The target is the Activator of Hsp90 ATPase homologue 1/2-like C-terminal domain-containing protein from Streptomycetaceae.

Target sequence: MAVQHRLVRTRPDRVWAVLEDADCYAEWVVGTHLSRATDPRWPQEGSALTYQVKAGPFTYEGETVVRVHEPPDRLELEARAGDHVSARIAIQVRPWGEETLVILDEHPLRGRGWTFHNAAIDAVAQWRHRAMLARLAGVCEDGHRERP

Starting binder sequence: MNNDNEDFEEEMIEMVASFTEELLEESGDESAEEIYKFLKPAKKLLKYLKKASKHLSPKEKEELLDAIIVMLFGPA

Computed backbone of the complex, before any changes:
Amino acid sequence: MAVQHRLVRTRPDRVWAVLEDADCYAEWVVGTHLSRATDPRWPQEGSALTYQVKAGPFTYEGETVVRVHEPPDRLELEARAGDHVSARIAIQVRPWGEETLVILDEHPLRGRGWTFHNAAIDAVAQWRHRAMLARLAGVCEDGHRERP
Amino acid sequence: MNNDNEDFEEEMIEMVASFTEELLEESGDESAEEIYKFLKPAKKLLKYLKKASKHLSPKEKEELLDAIIVMLFGPA
Repeated sequence: MAVQHRLVRTRPDRVWAVLEDADCYAEWVVGTHLSRATDPRWPQEGSALTYQVKAGPFTYEGETVVRVHEPPDRLELEARAGDHVSARIAIQVRPWGEETLVILDEHPLRGRGWTFHNAAIDAVAQWRHRAMLARLAGVCEDGHRERP
Repeated sequence: MNNDNEDFEEEMIEMVASFTEELLEESGDESAEEIYKFLKPAKKLLKYLKKASKHLSPKEKEELLDAIIVMLFGPA
């Protein structure tokens, strides 16, 4: 379980709008090529988006489901691949003066027989999460790119 | 098509390589030392995954690929 946080230099309602926009997902989640809401109710609980990953000649599709939606400050997402593997991320949005503290808490990968106790896996995950928060901050802070 | 071992290993390599390349683009560092610091954990991860996969059934290999996808590319 890893907890990361980042101060985002914009208002909380801007950050929240980005998190609720399924089409922005690919801009802040590292490695995602495209994203699309499969349900127009995104981000209501139980709604989903699909995402694509390209790795050389290989293309993968996955699904992310909203498990908790408590506006204006809490969103929990579950990424799925195949029938047996998922991971869950909790995102909290907290006012910090006129700016926003974003807290990201990842729950361990769930699946049959997969236990990751490896320093290299931990290092890669930490690197990914920091990059993801930096991208999210960039999207939120770049006002001319986004219209919530 | 490739036997399940060779095709499987190629998929793992491509996933880790794609992930690593994207993160290196984010770094913005130009020094060889900084690039090497990012590549070293990625190489260790791939070595670990290859070792873990050697005796897996085809179903277990599929589940490992799913785990790699979620670990490197999901919102997690």

Every structure and binding outcome here is a computational prediction, and none is an experimental measurement.

## Trial 1: L45→I and Y48→R

In the binder's second helix, L45 rests against target V124, and Y48 against target F116, N118 and I121. The predicted binding of the L45→I, Y48→R variant underperforms the starting design, which remains the baseline. The variant's placement is uncertain, but trading an aromatic ring for a charge may suit this largely nonpolar patch poorly.

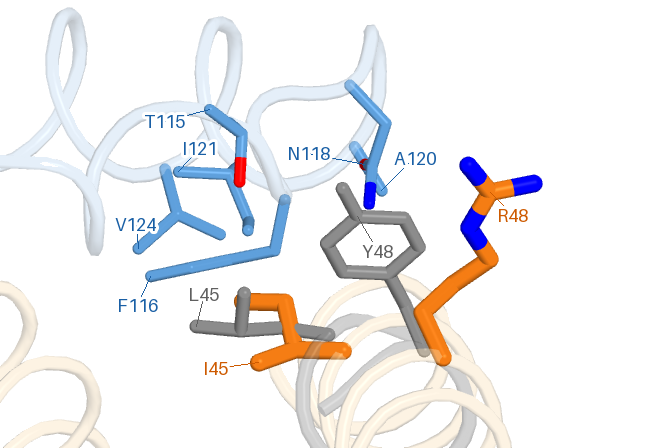
L45→I and Y48→R near target F116, N118, I121 and V124, with old side chains gray, new ones orange and target residues blue. Dashes in these pictures mark polar contacts in a single prediction; the text goes by what most predictions agree on, which may be fewer bonds.

## Trial 2: E14→L and F38→S

Binder E14, in the first helix, touches target A55, P57 and F58, while F38, in the second, meets target W127. With E14→L and F38→S, the binder is expected to bind as before, and the baseline stays. L14 retains A55 and F58, and S38 still reaches W127, suggesting that position 38 needs no ring.

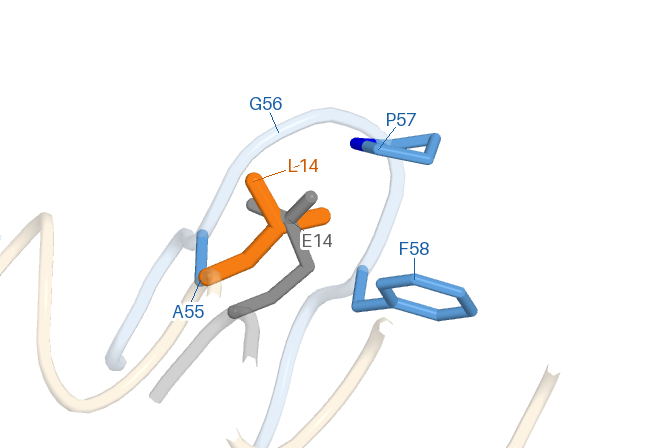
E14→L beside target A55, P57 and F58.

## Trial 3: A76→S

The binder's terminal A76 contacts target A87 and E106, and its backbone hydrogen-bonds to target R128. If we introduce A76→S, we see steady predicted binding, so the baseline is unchanged. Serine preserves these contacts, though binder P75 leaves target T64. The added hydroxyl apparently finds no partner.

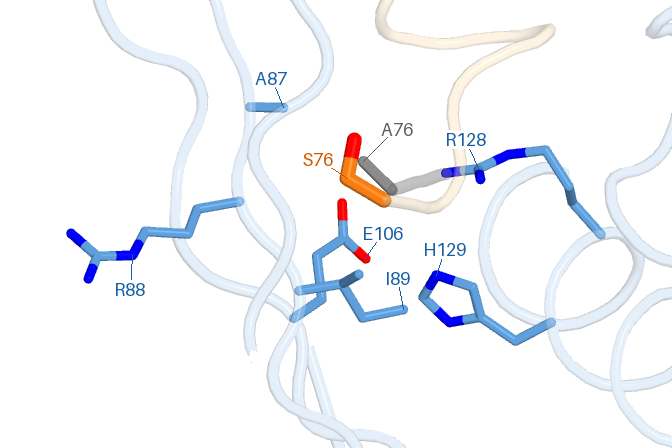
A76→S among target A87, E106 and R128.

## Trial 4: M15→K, E22→F, L23→M and M71→F

In the binder's first helix, M15 touches target Y60, L23 touches target V30 and W127, and E22 bonds to target R135 and the G31 backbone. M71, in the third helix, meets target I121. Should the binder carry all four mutations, its predicted affinity falls, and they are discarded. No reliable pose emerges. Phenylalanine cannot reproduce the salt bridge of E22, one plausible cause among several.

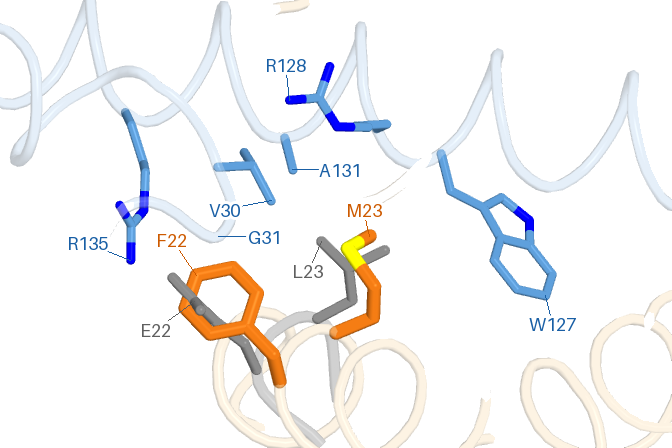
E22→F and L23→M near target V30, G31, W127 and R135.

## Trial 5: F38→L and E63→I

Binder F38 lies against target W127, and E63, in the third helix, against target W114. The F38→L, E63→I variant parallels the baseline in computed binding and is not retained. L38 keeps W127, I63 meets target H84 instead, and binder A67 gains target V85. These exchanges seem to balance out.

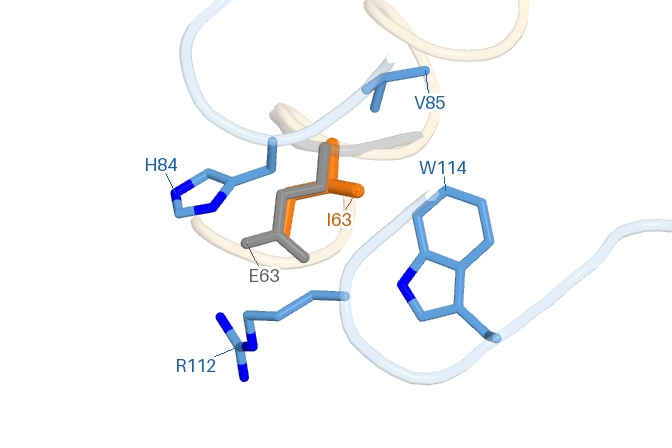
E63→I near target H84, V85, R112 and W114.

## Trial 6: F19→I

F19, in the binder's first helix, contacts target V30, V124 and R128. Once F19→I is introduced, the binder is predicted to bind more tightly, and this becomes the baseline. I19 keeps only V30, but binder L23 now reaches target R128, L72 reaches target V124, and S27 hydrogen-bonds to target W127, while L56 loses target W114. Removing the bulky ring may let neighboring residues settle closer.

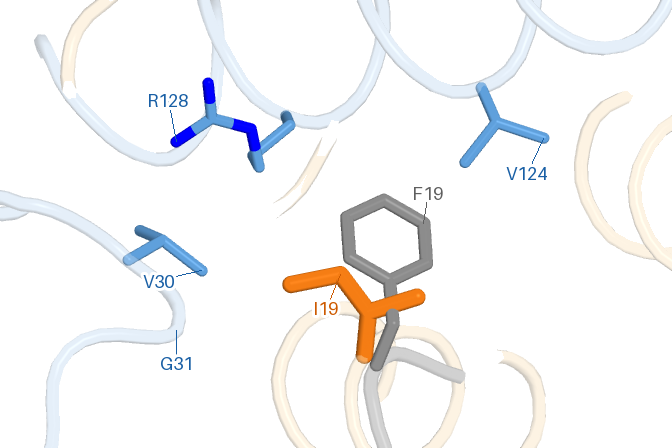
F19→I among target V30, V124 and R128.

## Trial 7: I19→M, E26→R, E60→A and E63→A

Binder I19 touches target V30, and E60 grazes target F116. Binder E26 and E63 form salt bridges with target R135 and R112, respectively. With these four mutations we see much looser predicted binding, and the baseline stands. The complex cannot be modelled with confidence. Both salt bridges become impossible and R26 would face a like charge, which may explain the decline.

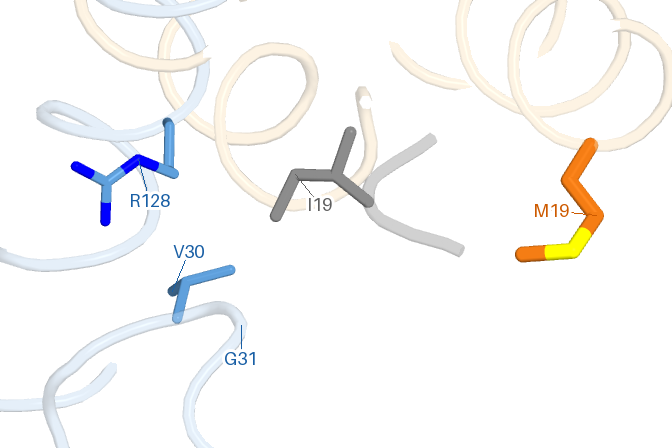
I19→M near target V30, G31 and R128, with the variant laid onto the earlier design's pose.

## Trial 8: E26→S and D66→T

Binder E26 touches target A131 and pairs with R135, while D66, in the third helix, lies against target A81 and V85. Should the binder carry E26→S and D66→T, its expected affinity drops, so neither is kept. S26 offers R135 only a hydrogen bond, T66 scarcely reaches A81, and binder E11 loses its hydrogen bond to target Y60. Weaker charge pairing and looser packing could both contribute.

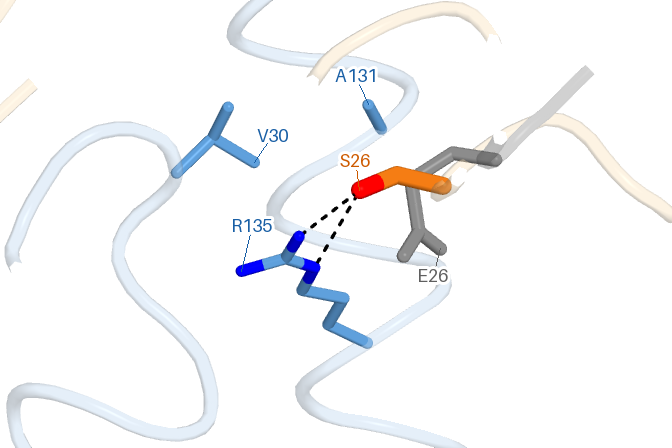
E26→S beside target V30, A131 and R135.

## Trial 9: T20→Q and A42→E

Binder T20, in the first helix, brushes target W127, and A42, in the second, brushes target V124. The T20→Q, A42→E variant falls far short of the baseline in predicted binding and is dropped. Its pose is unresolved, but longer polar side chains may fit badly beside this hydrophobic face of the target helix.

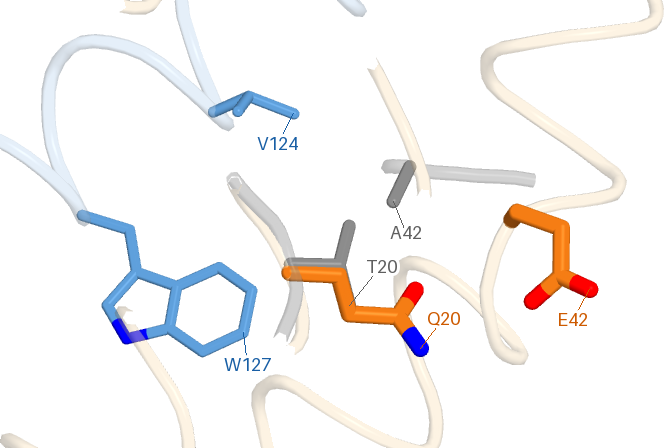
T20→Q and A42→E near target V124 and W127, with the variant laid onto the earlier design's pose.

## Trial 10: F38→V and G74→Y

Binder F38 contacts target W127 and R130, and the backbone of G74, ending the third helix, hydrogen-bonds to target R128. With F38→V and G74→Y, the binder is predicted to bind far more loosely, leaving the baseline in place. No dependable pose is found. Since position 38 tolerates serine and leucine, the likelier cause is a large ring where glycine has no side chain.

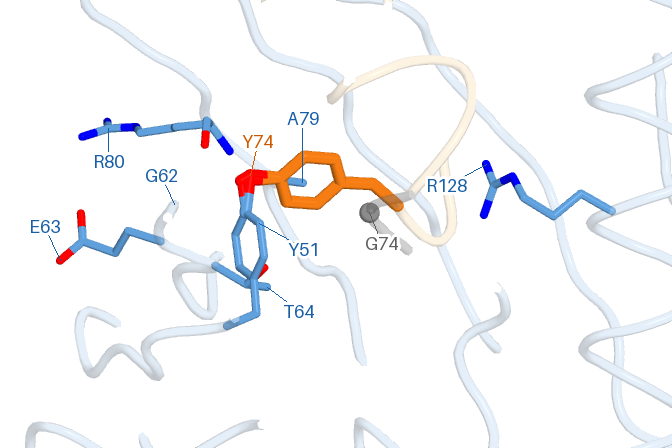
G74→Y among target Y51, T64, A79 and R128.

## Trial 11: L56→M and F73→Y

Binder loop residue L56 touches target F116. In the third helix, F73 lies against target G31 and V53, its backbone bonded to target T32. Introducing L56→M and F73→Y leaves computed binding steady, and the baseline is kept. M56 has no consistent partner, whereas Y73 preserves the old contacts and adds a backbone hydrogen bond to target R128. Either ring appears to fit.

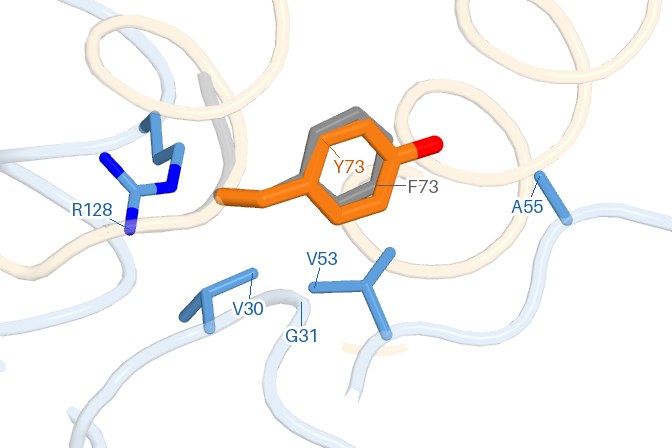
F73→Y beside target G31, V53 and R128.

## Trial 12: I19→Q

Binder I19 contacts target V30. Should the binder carry I19→Q, its predicted affinity holds steady, and isoleucine stays. Q19 hydrogen-bonds to target R128 and the V30 backbone, but binder L72 loses target V124 and A125. The polar gains perhaps offset the lost packing.

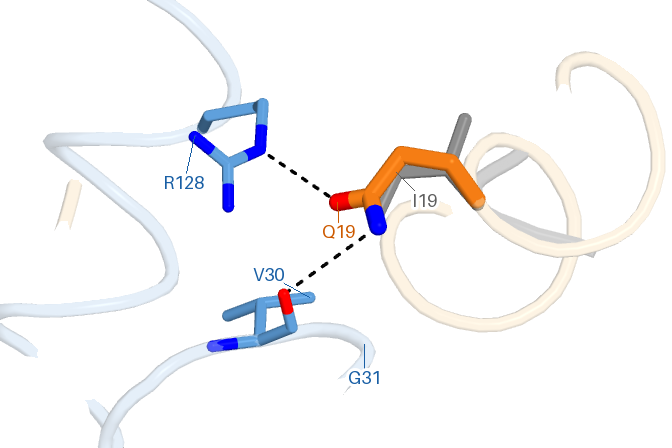
I19→Q beside target V30, G31 and R128.

## Trial 13: K59→E and E63→I

In the binder's third helix, K59 has no lasting target contact, while E63 forms a salt bridge with target R112. The K59→E, E63→I variant outperforms the baseline in predicted binding and replaces it. E59 takes over the salt bridge, and I63 lies against target R112 and F116. The pair seems to preserve charge pairing while adding nonpolar contact, though neither mutation is tested alone.

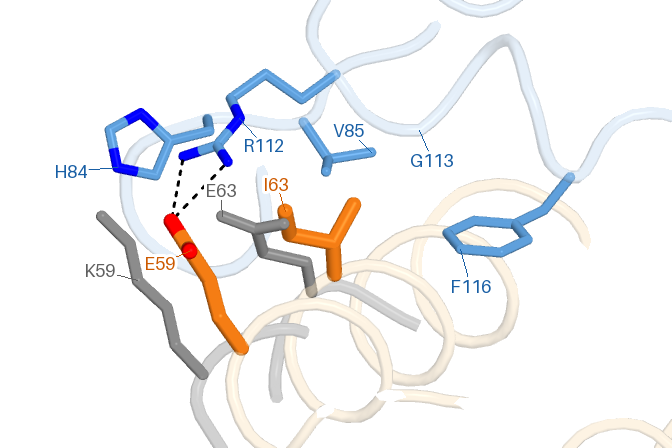
K59→E and E63→I near target R112 and F116.

## Trial 14: L45→Y, L56→F, I63→K and D66→Q

Binder L45 touches target A120 and I121, L56 touches target F116, I63 meets target R112 and F116, and D66 meets target A81 and V85. With all four mutations, the binder is expected to bind much more loosely, and the baseline is retained. The variant cannot be placed reliably. K63 may repel R112, and the larger rings may crowd the interface.

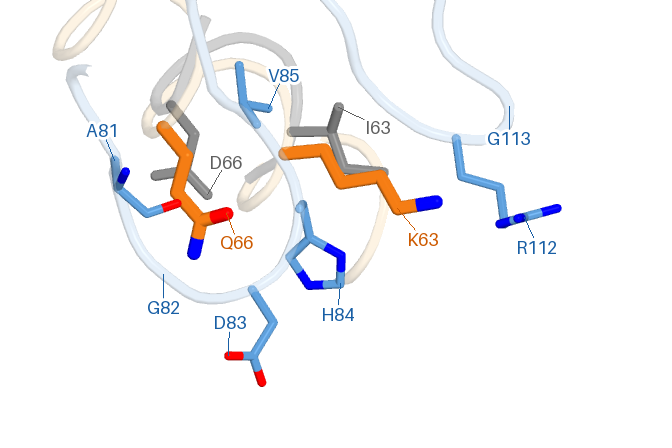
I63→K and D66→Q near target A81, V85 and R112.

## Trial 15: E11→D, E14→D, L23→M and F38→P

In the binder's first helix, E11 touches target F58 and hydrogen-bonds to Y60, E14 touches target A55, P57 and F58, and L23 touches target V30, W127 and R128. Binder F38 meets target W127. If we introduce these mutations, we see looser predicted binding, and none is carried forward. D11 loses its contacts, D14 keeps only A55, M23 trades V30 for target A131, and P38 retains W127. The aspartates may be too short, and proline may strain the second helix.

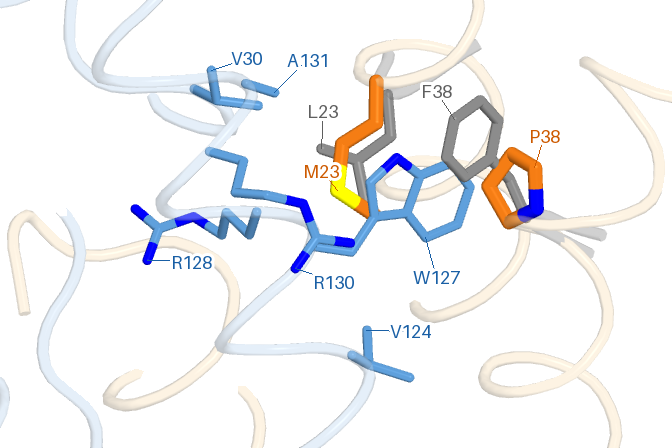
L23→M and F38→P near target V30, W127, R128 and A131.

## Trial 16: V70→F

V70, in the binder's third helix, nestles among target A79, R80, A81, V85, S86 and A87. Should the binder carry V70→F, its predicted affinity falls sharply, so valine stays. No credible pose results, probably because a ring cannot fit this snug site on the target's strands.

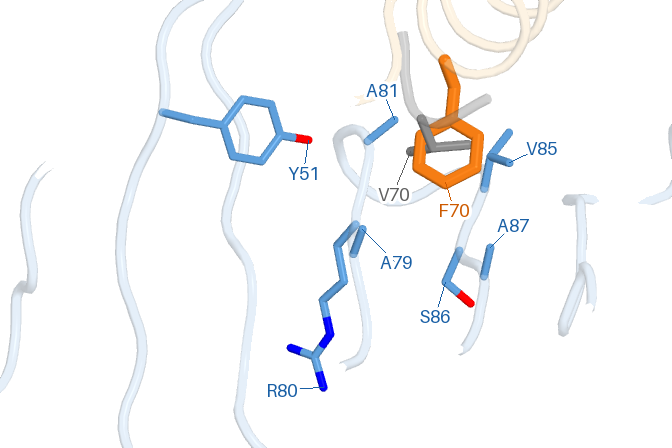
V70→F among target A79, A81, V85 and A87.

## Trial 17: M71→R

Binder M71 contacts target L109 and I121, and its backbone hydrogen-bonds to target R128. The M71→R variant surpasses the baseline in computed binding and succeeds it. R71 keeps those contacts and adds salt bridges with target E106 and D122. Arginine probably suits this site because its long stem covers nonpolar residues while its charged tip reaches the acids.

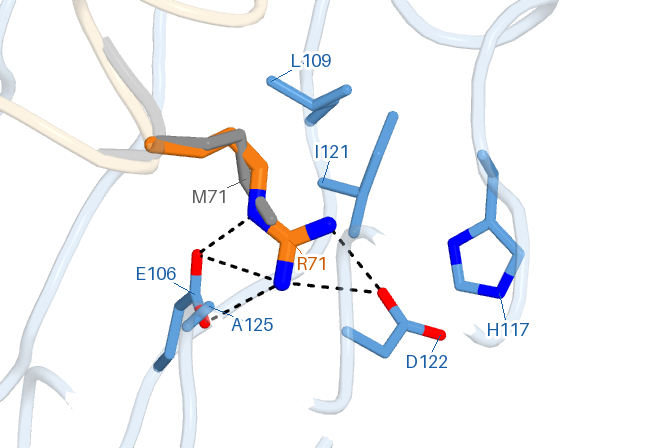
M71→R among target E106, L109, I121 and D122.

## Trial 18: P41→A, A67→V, P75→A and A76→P

Binder P41, in the second helix, touches target A123, and A67, in the third, grazes target V85, L109 and G113. In the binder's tail, P75 meets target V29, Y51 and T64, while A76 touches target A79 and bonds through its backbone to R128. With these four mutations, the binder is predicted to bind more tightly, and all are adopted.

A41 makes only light contact, but V67 sits firmly against the residues that alanine grazed. A75 meets target I89 and hydrogen-bonds to R128. P76 lodges among target Y25, W28, V29, I89 and M132, its backbone bonded to H129. Fuller hydrophobic packing is a likely explanation, though no single mutation can be credited.

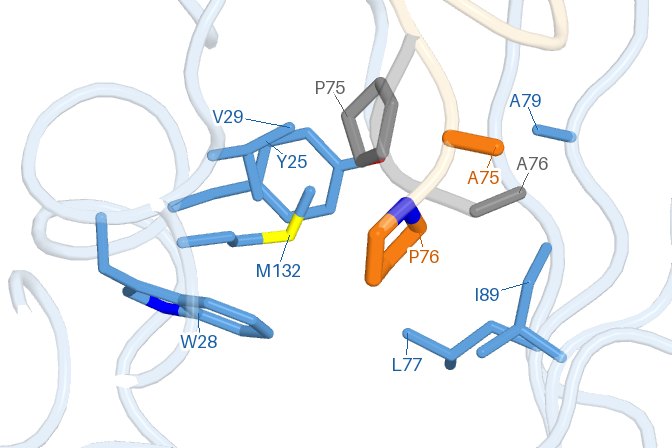
P75→A and A76→P near target Y25, W28, V29, I89 and M132.

## The final design

The best design combines F19→I, P41→A, K59→E, E63→I, A67→V, M71→R, P75→A and A76→P. It is predicted to bind far better than the starting design, with a confidently modelled interface.

Final binder sequence: MNNDNEDFEEEMIEMVASITEELLEESGDESAEEIYKFLKAAKKLLKYLKKASKHLSPEEKEILLDVIIVRLFGAP

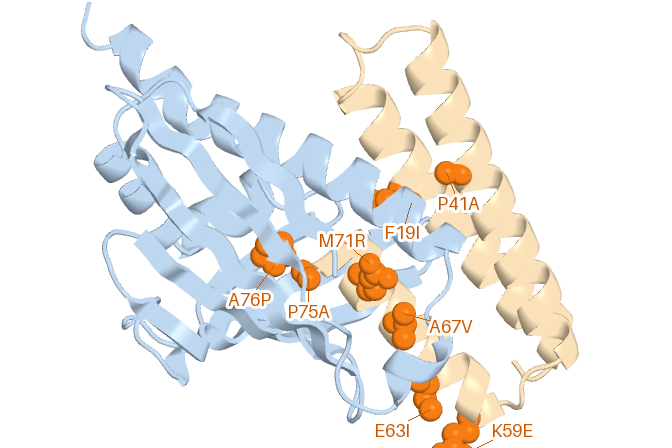
The whole final complex, with the target pale blue, the binder pale orange and side chains that differ from the start as orange spheres.

## What the target wants from a binder

The binder's third helix and tail carry much of the modelled interface. The predictions favor a compact hydrophobic side chain at 70, arginine at 71 to reach target E106 and D122, an aromatic ring at 73 and glycine at 74, with nearby backbone groups bonding to target R128. They also favor, as combinations, glutamate at 59 with isoleucine at 63 beside target R112 and F116, and alanine at 41 and valine at 67 with an alanine-proline tail.

In the binder's first helix, they favor isoleucine or glutamine over phenylalanine at 19, and retaining glutamates at 22 and 26 for target R135 and at 11 and 14 for the target's A55 to Y60 stretch. Position 38 appears permissive.

The clearest change to avoid is bulk at 70. Grouped mutations also caution against bulk at 74, positive charges facing target R112 or R135, long polar side chains at 20 and 42, and disturbing L45 and Y48.